Designing a helical minibinder for ribosomal protein uL18

How can a small protein grip a surface that mixes positive charge, polar groups and exposed hydrophobic side chains? This site on large ribosomal subunit protein uL18 poses that problem, with arginines on a helix, strands and loops surrounding a sheet bearing leucine, tyrosine and phenylalanine.

Target sequence: MSIGKNVARLRRAKSTRVHIRKLGVPRLSVLRTGRHLYAQIFTADGSKVIAAANTLQSQVKDGLKNGKNSLAATKVGKLIAERAKAVGVDRIAFDRSGYLYHGRIKILADAARDAGLKF

Starting binder, 66 residues: SDEELEDLEELMRAIKQQYPGPEGRTEGVEMLETYRESVEDKEAADRVIERLKEFYQREKEKAEQQ

Computed backbone of the complex, before any changes:
């Protein structure tokens, strides 16, 4: 990722984060690295992670060569939704962290919605 | 393992970019501590977490000098 594109993404991510904090609901945040996809739900004030899922976890990585592919995104989305419901959370704000809404980000979001998260 | 350490360091770098100022410490450190649970080498994870805390301490000191 070029420096210019990453700066634009980070600028969008900050703006989105500020806006979502005003909504007063838990925030599903995503983060991509070279090999992995990370999803976490923060409390509305950002002080705690109340549910998390990522491609490092054995439940997601079994049978996968790379944690970023479409299947991994689906598994992370399903898992974060299941874990959220287990702690009594079903309504969240989806924070794309400045990523565009397509590819693996969209796949994760679709899987999370299919598994019962409302956003 | 060497792969786990590389993953944690890459994640730390991504966190520092996403949450660059001292106000990001809470979300950034909490995220990395949560992912400590996903790796086998807890000592390596703790070293990376400590480096992230040191980063935020220096960011706090820079903000206080202004």
């Amino acid at each position: 990722m070029s420096i210019g594109k990453n700066v634009a993404r980070l600028r969008r991510a900050k703006s989105t984060r500020v806006h979502i904090r005003k909504l007063g609901v838990p925030r599903l945040s995503v983060l991509r690295t070279g090999r992995h996809l990370y999803a976490q739900i923060f409390t509305a004030d950002g002080s705690k992670v109340i549910a998390a899922a990522n491609t490092l976890q054995s439940q997601v990585k079994d049978g996968l060569k790379n944690g970023k592919n479409s299947l991994a995104a689906t598994k992370v989305g399903k898992l974060i939704a299941e874990r959220a419901k287990a702690v009594g959370v079903d309504r969240i704000a989806f924070d794309r962290s400045g990523y565009l809404y397509h590819g693996r980000i969209k796949i994760l979001a679709d899987a999370a919605r299919d598994a019962g998260l409302k956003f | 393992s060497d792969e786990e350490l590389e993953d944690l360091e890459e994640l730390m770098r991504a966190i520092k970019q996403q949450y660059p100022g001292p106000e990001g410490r809470t979300e950034g450190v909490e995220m990395l501590e949560t992912y400590r649970e996903s790796v086998e080498d807890k000592e390596a994870a703790d070293r990376v977490i400590e480096r992230l805390k040191e980063f935020y301490q220096r960011e706090k000191e820079k903000a206080e000098q202004q």

All structures and binding effects here are model predictions, not experimental findings. The binder meets the target mainly through its first two helices. Each mutant is compared with the parent, the best design so far, and every edit is in the binder.

1. Q: What does E27Q+T34V do? A: The mutant is predicted to bind more tightly and becomes the parent. Binder Glu27 forms salt bridges with target Arg21 and Arg27; glutamine instead hydrogen-bonds to Arg27, still resting against Phe42 and Gly46. Binder Glu23 gains a salt bridge with target Arg17. Valine keeps threonine's contact with target Val49 and may suit that nonpolar neighbor better, though neither edit is tested alone.

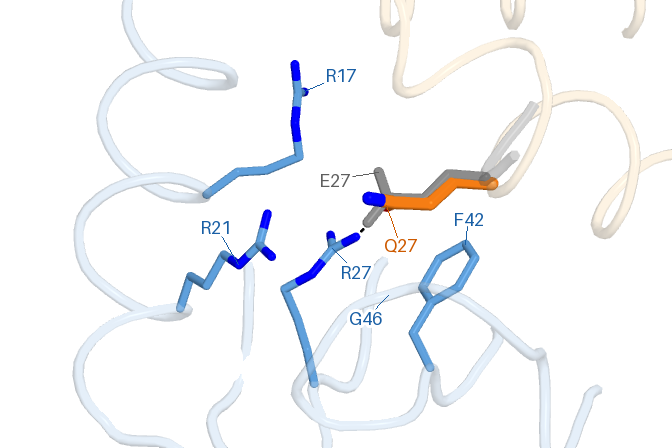
E27Q, with the old side chain gray, the new one orange, and target residues including Arg21, Arg27 and Phe42 blue. Only one of the repeated predictions is pictured each time, with dashes for its possible hydrogen bonds; the text goes by what most predictions agree on, which may be fewer bonds.

2. Q: How does D7A+E30W fare? A: It is predicted to be strongly deleterious. No reliable pose emerges. Alanine cannot reproduce binder Asp7's salt bridge to target Arg35 or hydrogen bond to His36, while tryptophan adds bulk where binder Glu30 meets target Lys48 and Val49. Either could be responsible.

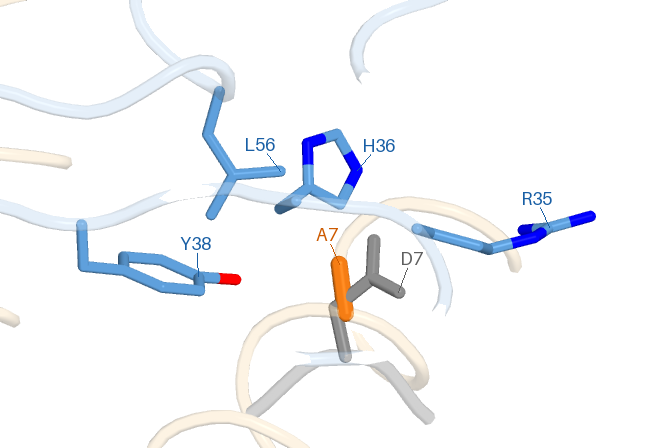
D7A with target Arg35, His36, Tyr38 and Leu56.

3. Q: What follows from M31F? A: Weaker binding is predicted. Binder Met31 lies against target Gln40 and Phe42; the ring keeps Gln40 and reaches Leu31 and Tyr38 but leaves Phe42. Binder Asp7 and Ala14 also lose packing, so in this parent the rigid ring may disturb the wider fit, despite some new contacts elsewhere.

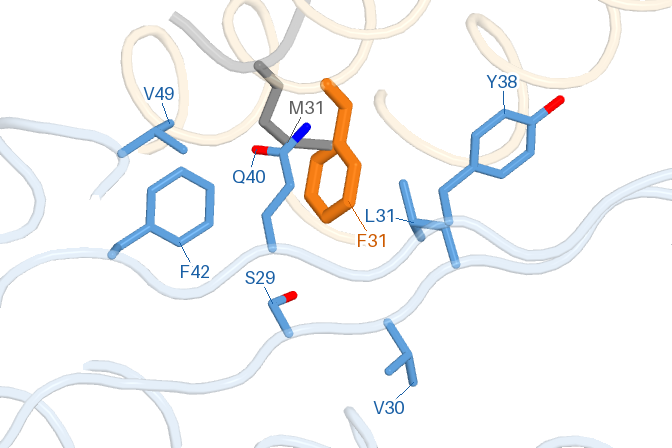
M31F with target Leu31, Tyr38, Gln40 and Phe42.

4. Q: What is the effect of E3Q+S38R? A: This mutant is predicted to bind more weakly. Glutamine gives up binder Glu3's salt bridge and only grazes target Arg35. Arginine loses binder Ser38's hydrogen bonds to target Asn54 and Gln57 and brings positive charge near Arg83. Both changes plausibly suit a basic surface poorly.

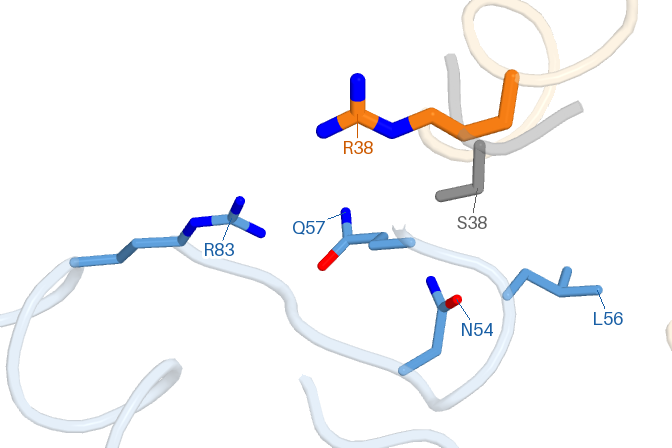
S38R with target Asn54, Leu56, Gln57 and Arg83.

5. Q: How does L32M compare? A: It is predicted to bind much more weakly. Neither side chain at this second-helix position touches the target consistently, yet the pose shifts, and binder Asp7 trades its salt bridge to target Arg35 and bond to His36 for other contacts. Leucine may support the binder's own fold; local interface contacts offer no explanation.

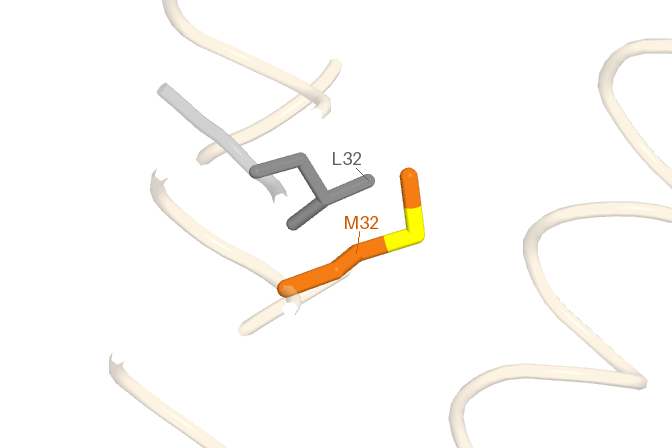
L32M, with no target residue near enough to draw.

6. Q: What happens with Y35F? A: The edit is predicted to be neutral, and the parent stays. Binder Tyr35 hydrogen-bonds to target Gln40 and the Ala39 backbone. Phenylalanine loses those bonds and some packing, but keeps target Tyr38 and reaches Leu56. The hydroxyl apparently brings little net benefit.

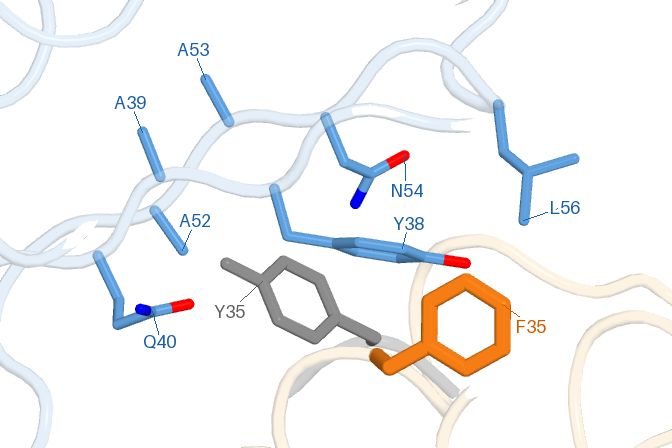
Y35F with target Tyr38, Ala39, Gln40 and Leu56.

7. Q: What comes of E10K+Q27A? A: Much weaker binding is predicted. Binder Glu10 sits against target Thr33 and hydrogen-bonds to the Gly34 backbone, whereas lysine just brushes Thr33. Alanine keeps target Phe42 but loses Gly46 and the bond to Arg27. The pose shifts, perhaps because both helices lose a polar anchor.

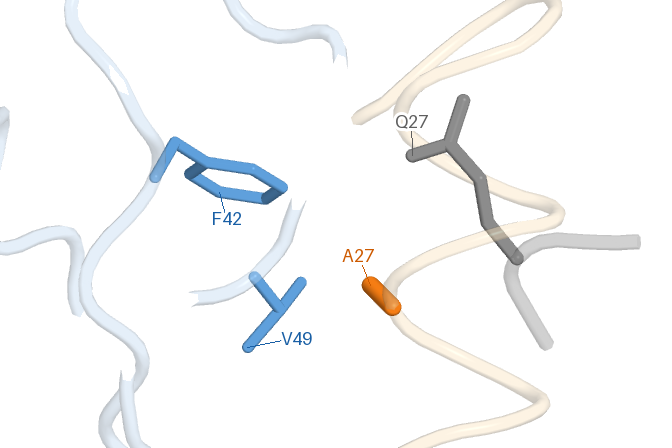
Q27A with target Phe42 and Val49, the old binder laid onto the new pose.

8. Q: How does D7Y+A14Y+Q18D+S38T perform? A: The set is predicted to be highly deleterious. The model cannot place this binder with confidence. Tyrosines replace the acid that pairs with target Arg35 and the small alanine against target Leu31. The other edits alter hydrogen-bonding partners of target Arg9, Ser97, Asn54 and Gln57. Crowding is possible, but no single cause can be assigned.

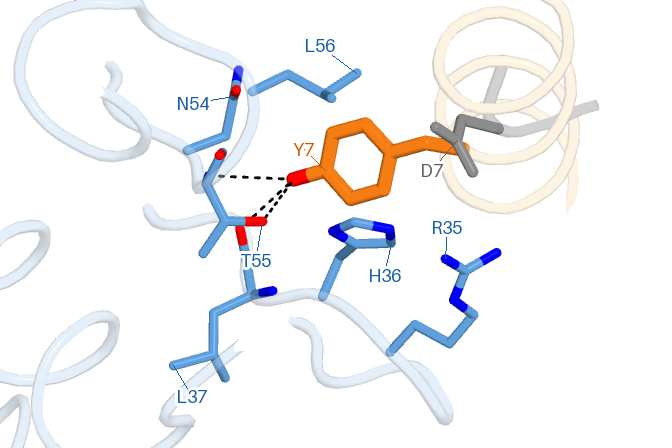
D7Y with target Arg35, His36 and Leu56.

9. Q: What does Y35V do? A: Tighter binding is predicted, and this mutant becomes the parent. Valine retains only the packing against target Tyr38, giving up tyrosine's hydrogen bonds and its contacts with Ala52 and Asn54. Binder Glu6 gains a salt bridge to target Arg35, but that also appears with the neutral Y35F. A compact side chain may let the helix sit more comfortably on the sheet than either ring does.

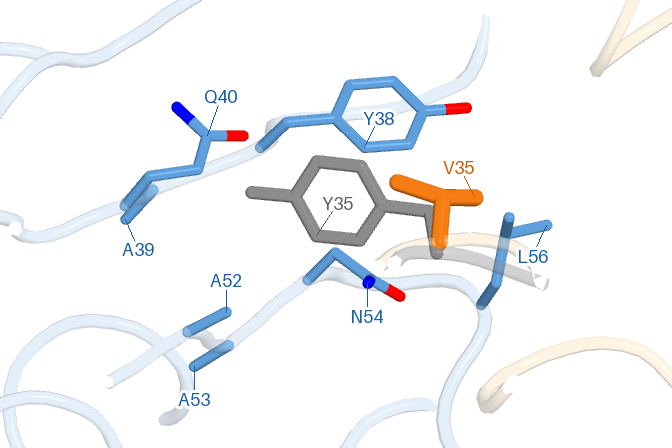
Y35V with target Tyr38, Gln40, Ala52 and Asn54.

10. Q: What results from Q18T+E30Q+M31F+S38D? A: The combination is predicted to be beneficial and is carried forward. Binder Thr18 keeps glutamine's hydrogen bonds to target Arg9 and Arg17, and packs against Leu31 and Ser97 instead of bonding to Ser97. Binder Gln30 moves its hydrogen bond from the target's Val49 backbone to that of Ser47. Binder Asp38 preserves the bonds to target Asn54 and Gln57 while adding negative charge.

Binder Phe31 now holds all of methionine's partners, target Leu31, Gln40 and Phe42, and adds Tyr38 and a backbone hydrogen bond to Gln40. Since M31F alone is predicted to be deleterious in an earlier parent, context seems to matter. The smaller Val35 may leave room for the ring, but no edit here can take individual credit.

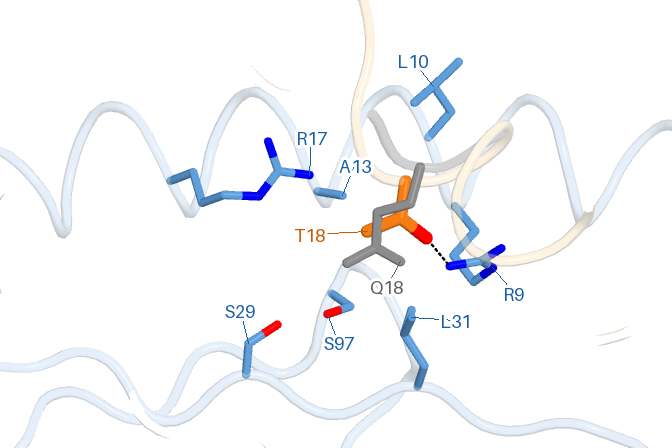
Q18T with target Arg9, Arg17, Leu31 and Ser97.

11. Q: How does E10T+L11Y+T18K+V39W fare? A: It is predicted to bind far more weakly. Its placement is uncertain, so only the old contacts can guide us. The edits remove the glutamate bonded to target Gly34, enlarge the leucine against target Leu31 and Tyr38, put lysine where threonine meets target Arg9 and Arg17, and add loop bulk near target Leu56. Repulsion and crowding are both plausible.

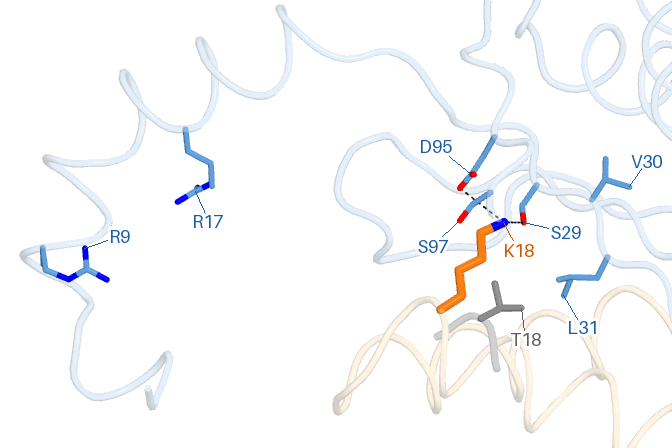
T18K with target Arg9, Arg17, Leu31 and Ser97.

12. Q: What is the effect of Y19A? A: The edit is predicted to be deleterious. Binder Tyr19, in the loop between the helices, leans on target Arg17 and hydrogen-bonds to Arg27 and Ser29. Alanine makes no lasting contact. Binder Thr18 and Glu23 also lose polar interactions, suggesting that the tyrosine steadies this whole region.

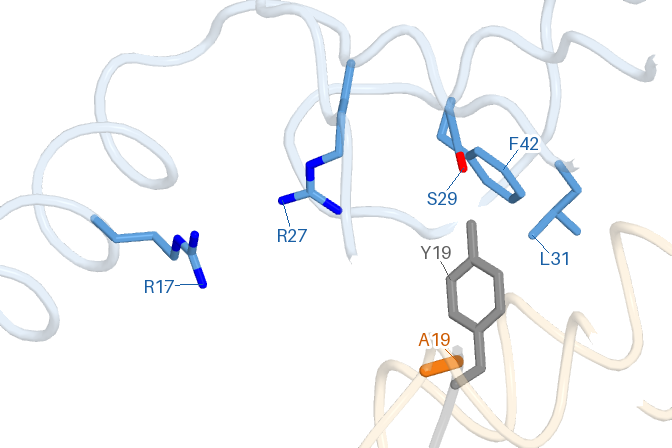
Y19A with target Arg17, Arg27 and Ser29.

13. Q: What happens with V34S? A: The mutant is predicted to bind much more weakly. Binder Val34 packs against target Gln40 and Val49; serine hydrogen-bonds to Gln40 but loses that packing. Together with the earlier threonine, which does reach Val49, this suggests that a branched side chain covering the patch matters more than a new hydrogen bond.

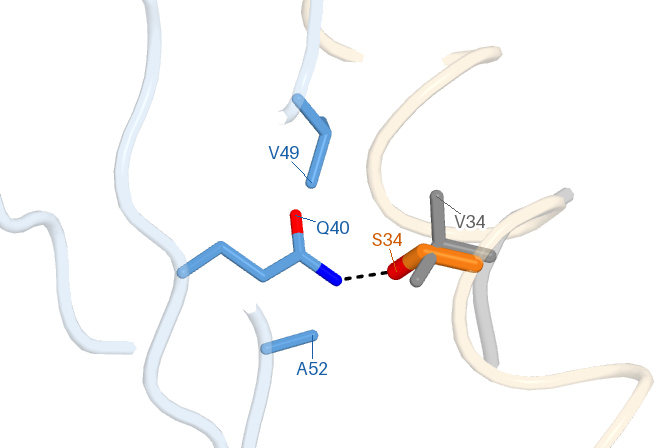
V34S with target Gln40, Val49 and Ala52.

14. Q: How does L11I+I15R+Y19R+P20F compare? A: Weaker binding is predicted. Binder Ile11 keeps target Leu31 and Tyr38 and adds Thr33, while position 15 remains peripheral. Binder Arg19 and Phe20 lose the loop's contacts, including proline's packing on target Leu10 and Lys14. Salt bridges to target Arg35 also disappear. The loss of Tyr19 is a plausible contributor, given Y19A.

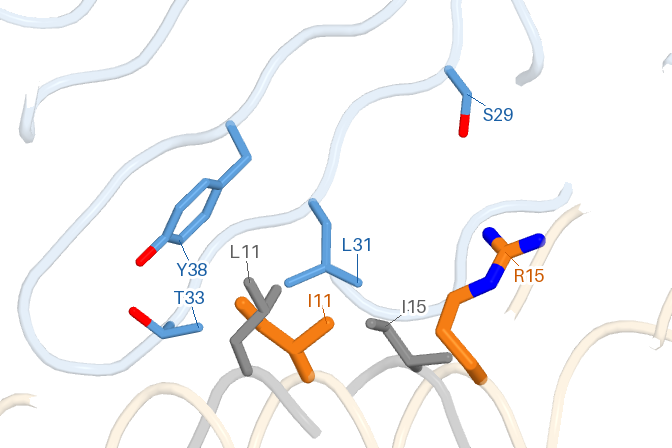
L11I+I15R with target Ser29, Leu31, Thr33 and Tyr38.

15. Q: What follows from Q17N? A: Predicted binding is essentially unchanged, so the parent is kept. The shorter amide still touches target Asn6 but loses binder Gln17's hydrogen bond to Arg9. That bond appears dispensable, perhaps because binder Thr18 also engages this arginine in the parent.

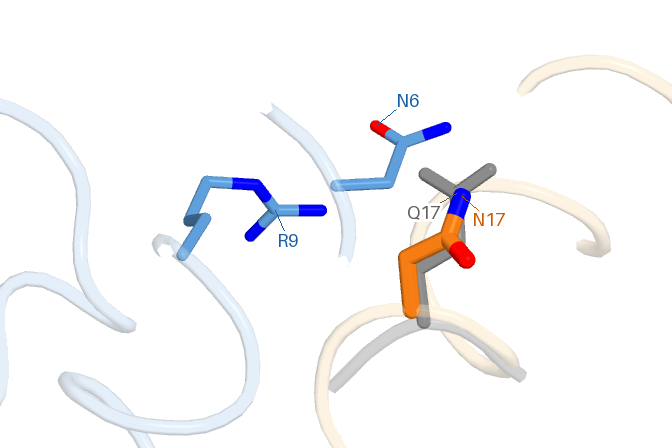
Q17N with target Asn6 and Arg9.

16. Q: What does E3D+D7W+Q27F+Q30R do? A: It is predicted to be strongly deleterious. Binder Asp3 falls out of contact and Trp7 offers only packing, so both positions lose their salt bridges to target Arg35. Binder Phe27 touches target Arg27 without the hydrogen bond. Binder Arg30 keeps the bond to target Ser47 but leaves Lys48. Lost charge pairing is a likely factor, though it is not isolated.

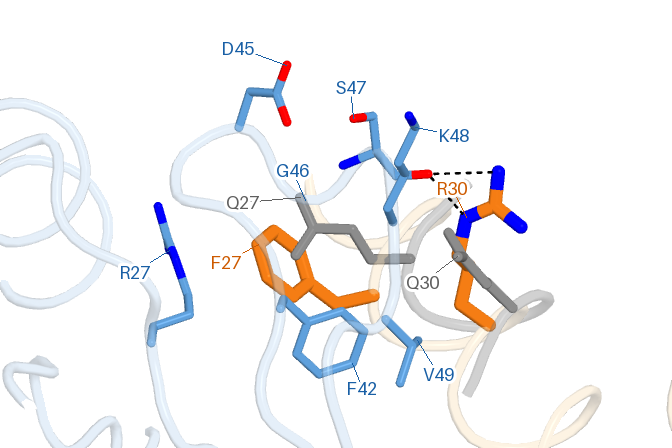
Q30R+Q27F with target Arg27, Phe42, Ser47 and Lys48.

The best design is mutant 10, which carries Q18T+E27Q+E30Q+M31F+T34V+Y35V+S38D. It has a confidently modelled interface and is predicted to bind much more tightly than the starting binder.

Final sequence: SDEELEDLEELMRAIKQTYPGPEGRTQGVQFLEVVREDVEDKEAADRVIERLKEFYQREKEKAEQQ

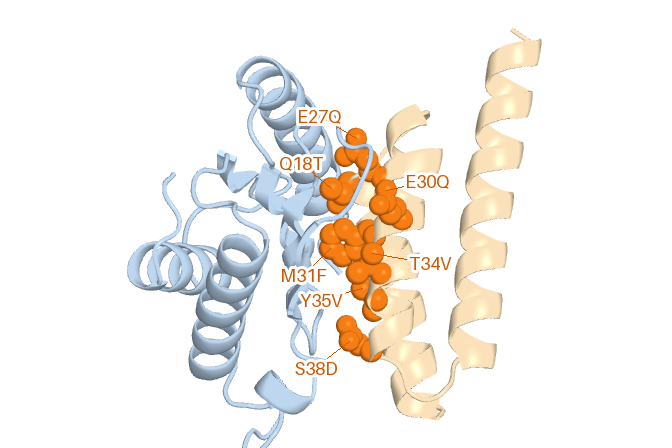
The final complex, with the target pale blue, the binder pale orange and side chains that differ from the start as orange spheres.

What does this target want? The predictions favor a nonpolar center: binder Leu11, Phe31, Val34 and Val35 covering target Leu31, Tyr38, Phe42 and Val49. Position 34 favors branched bulk and position 35 a compact side chain, while Phe31 is supported only alongside the accompanying edits.

Around that center, they favor acids at binder positions 3 and 7 for target Arg35, Glu10 for the Gly34 backbone, and Glu23 for Arg17 and Arg21. Binder Tyr19 supplies both a ring and a hydroxyl, and Thr18, Gln27, Gln30 and Asp38 provide further hydrogen bonds. Much of this evidence comes from combined edits.

The predictions disfavor shrinking binder Tyr19 or Val34, swapping Leu32 for methionine, and combinations that remove the first helix's acids or bring new positive charge to this arginine-rich face.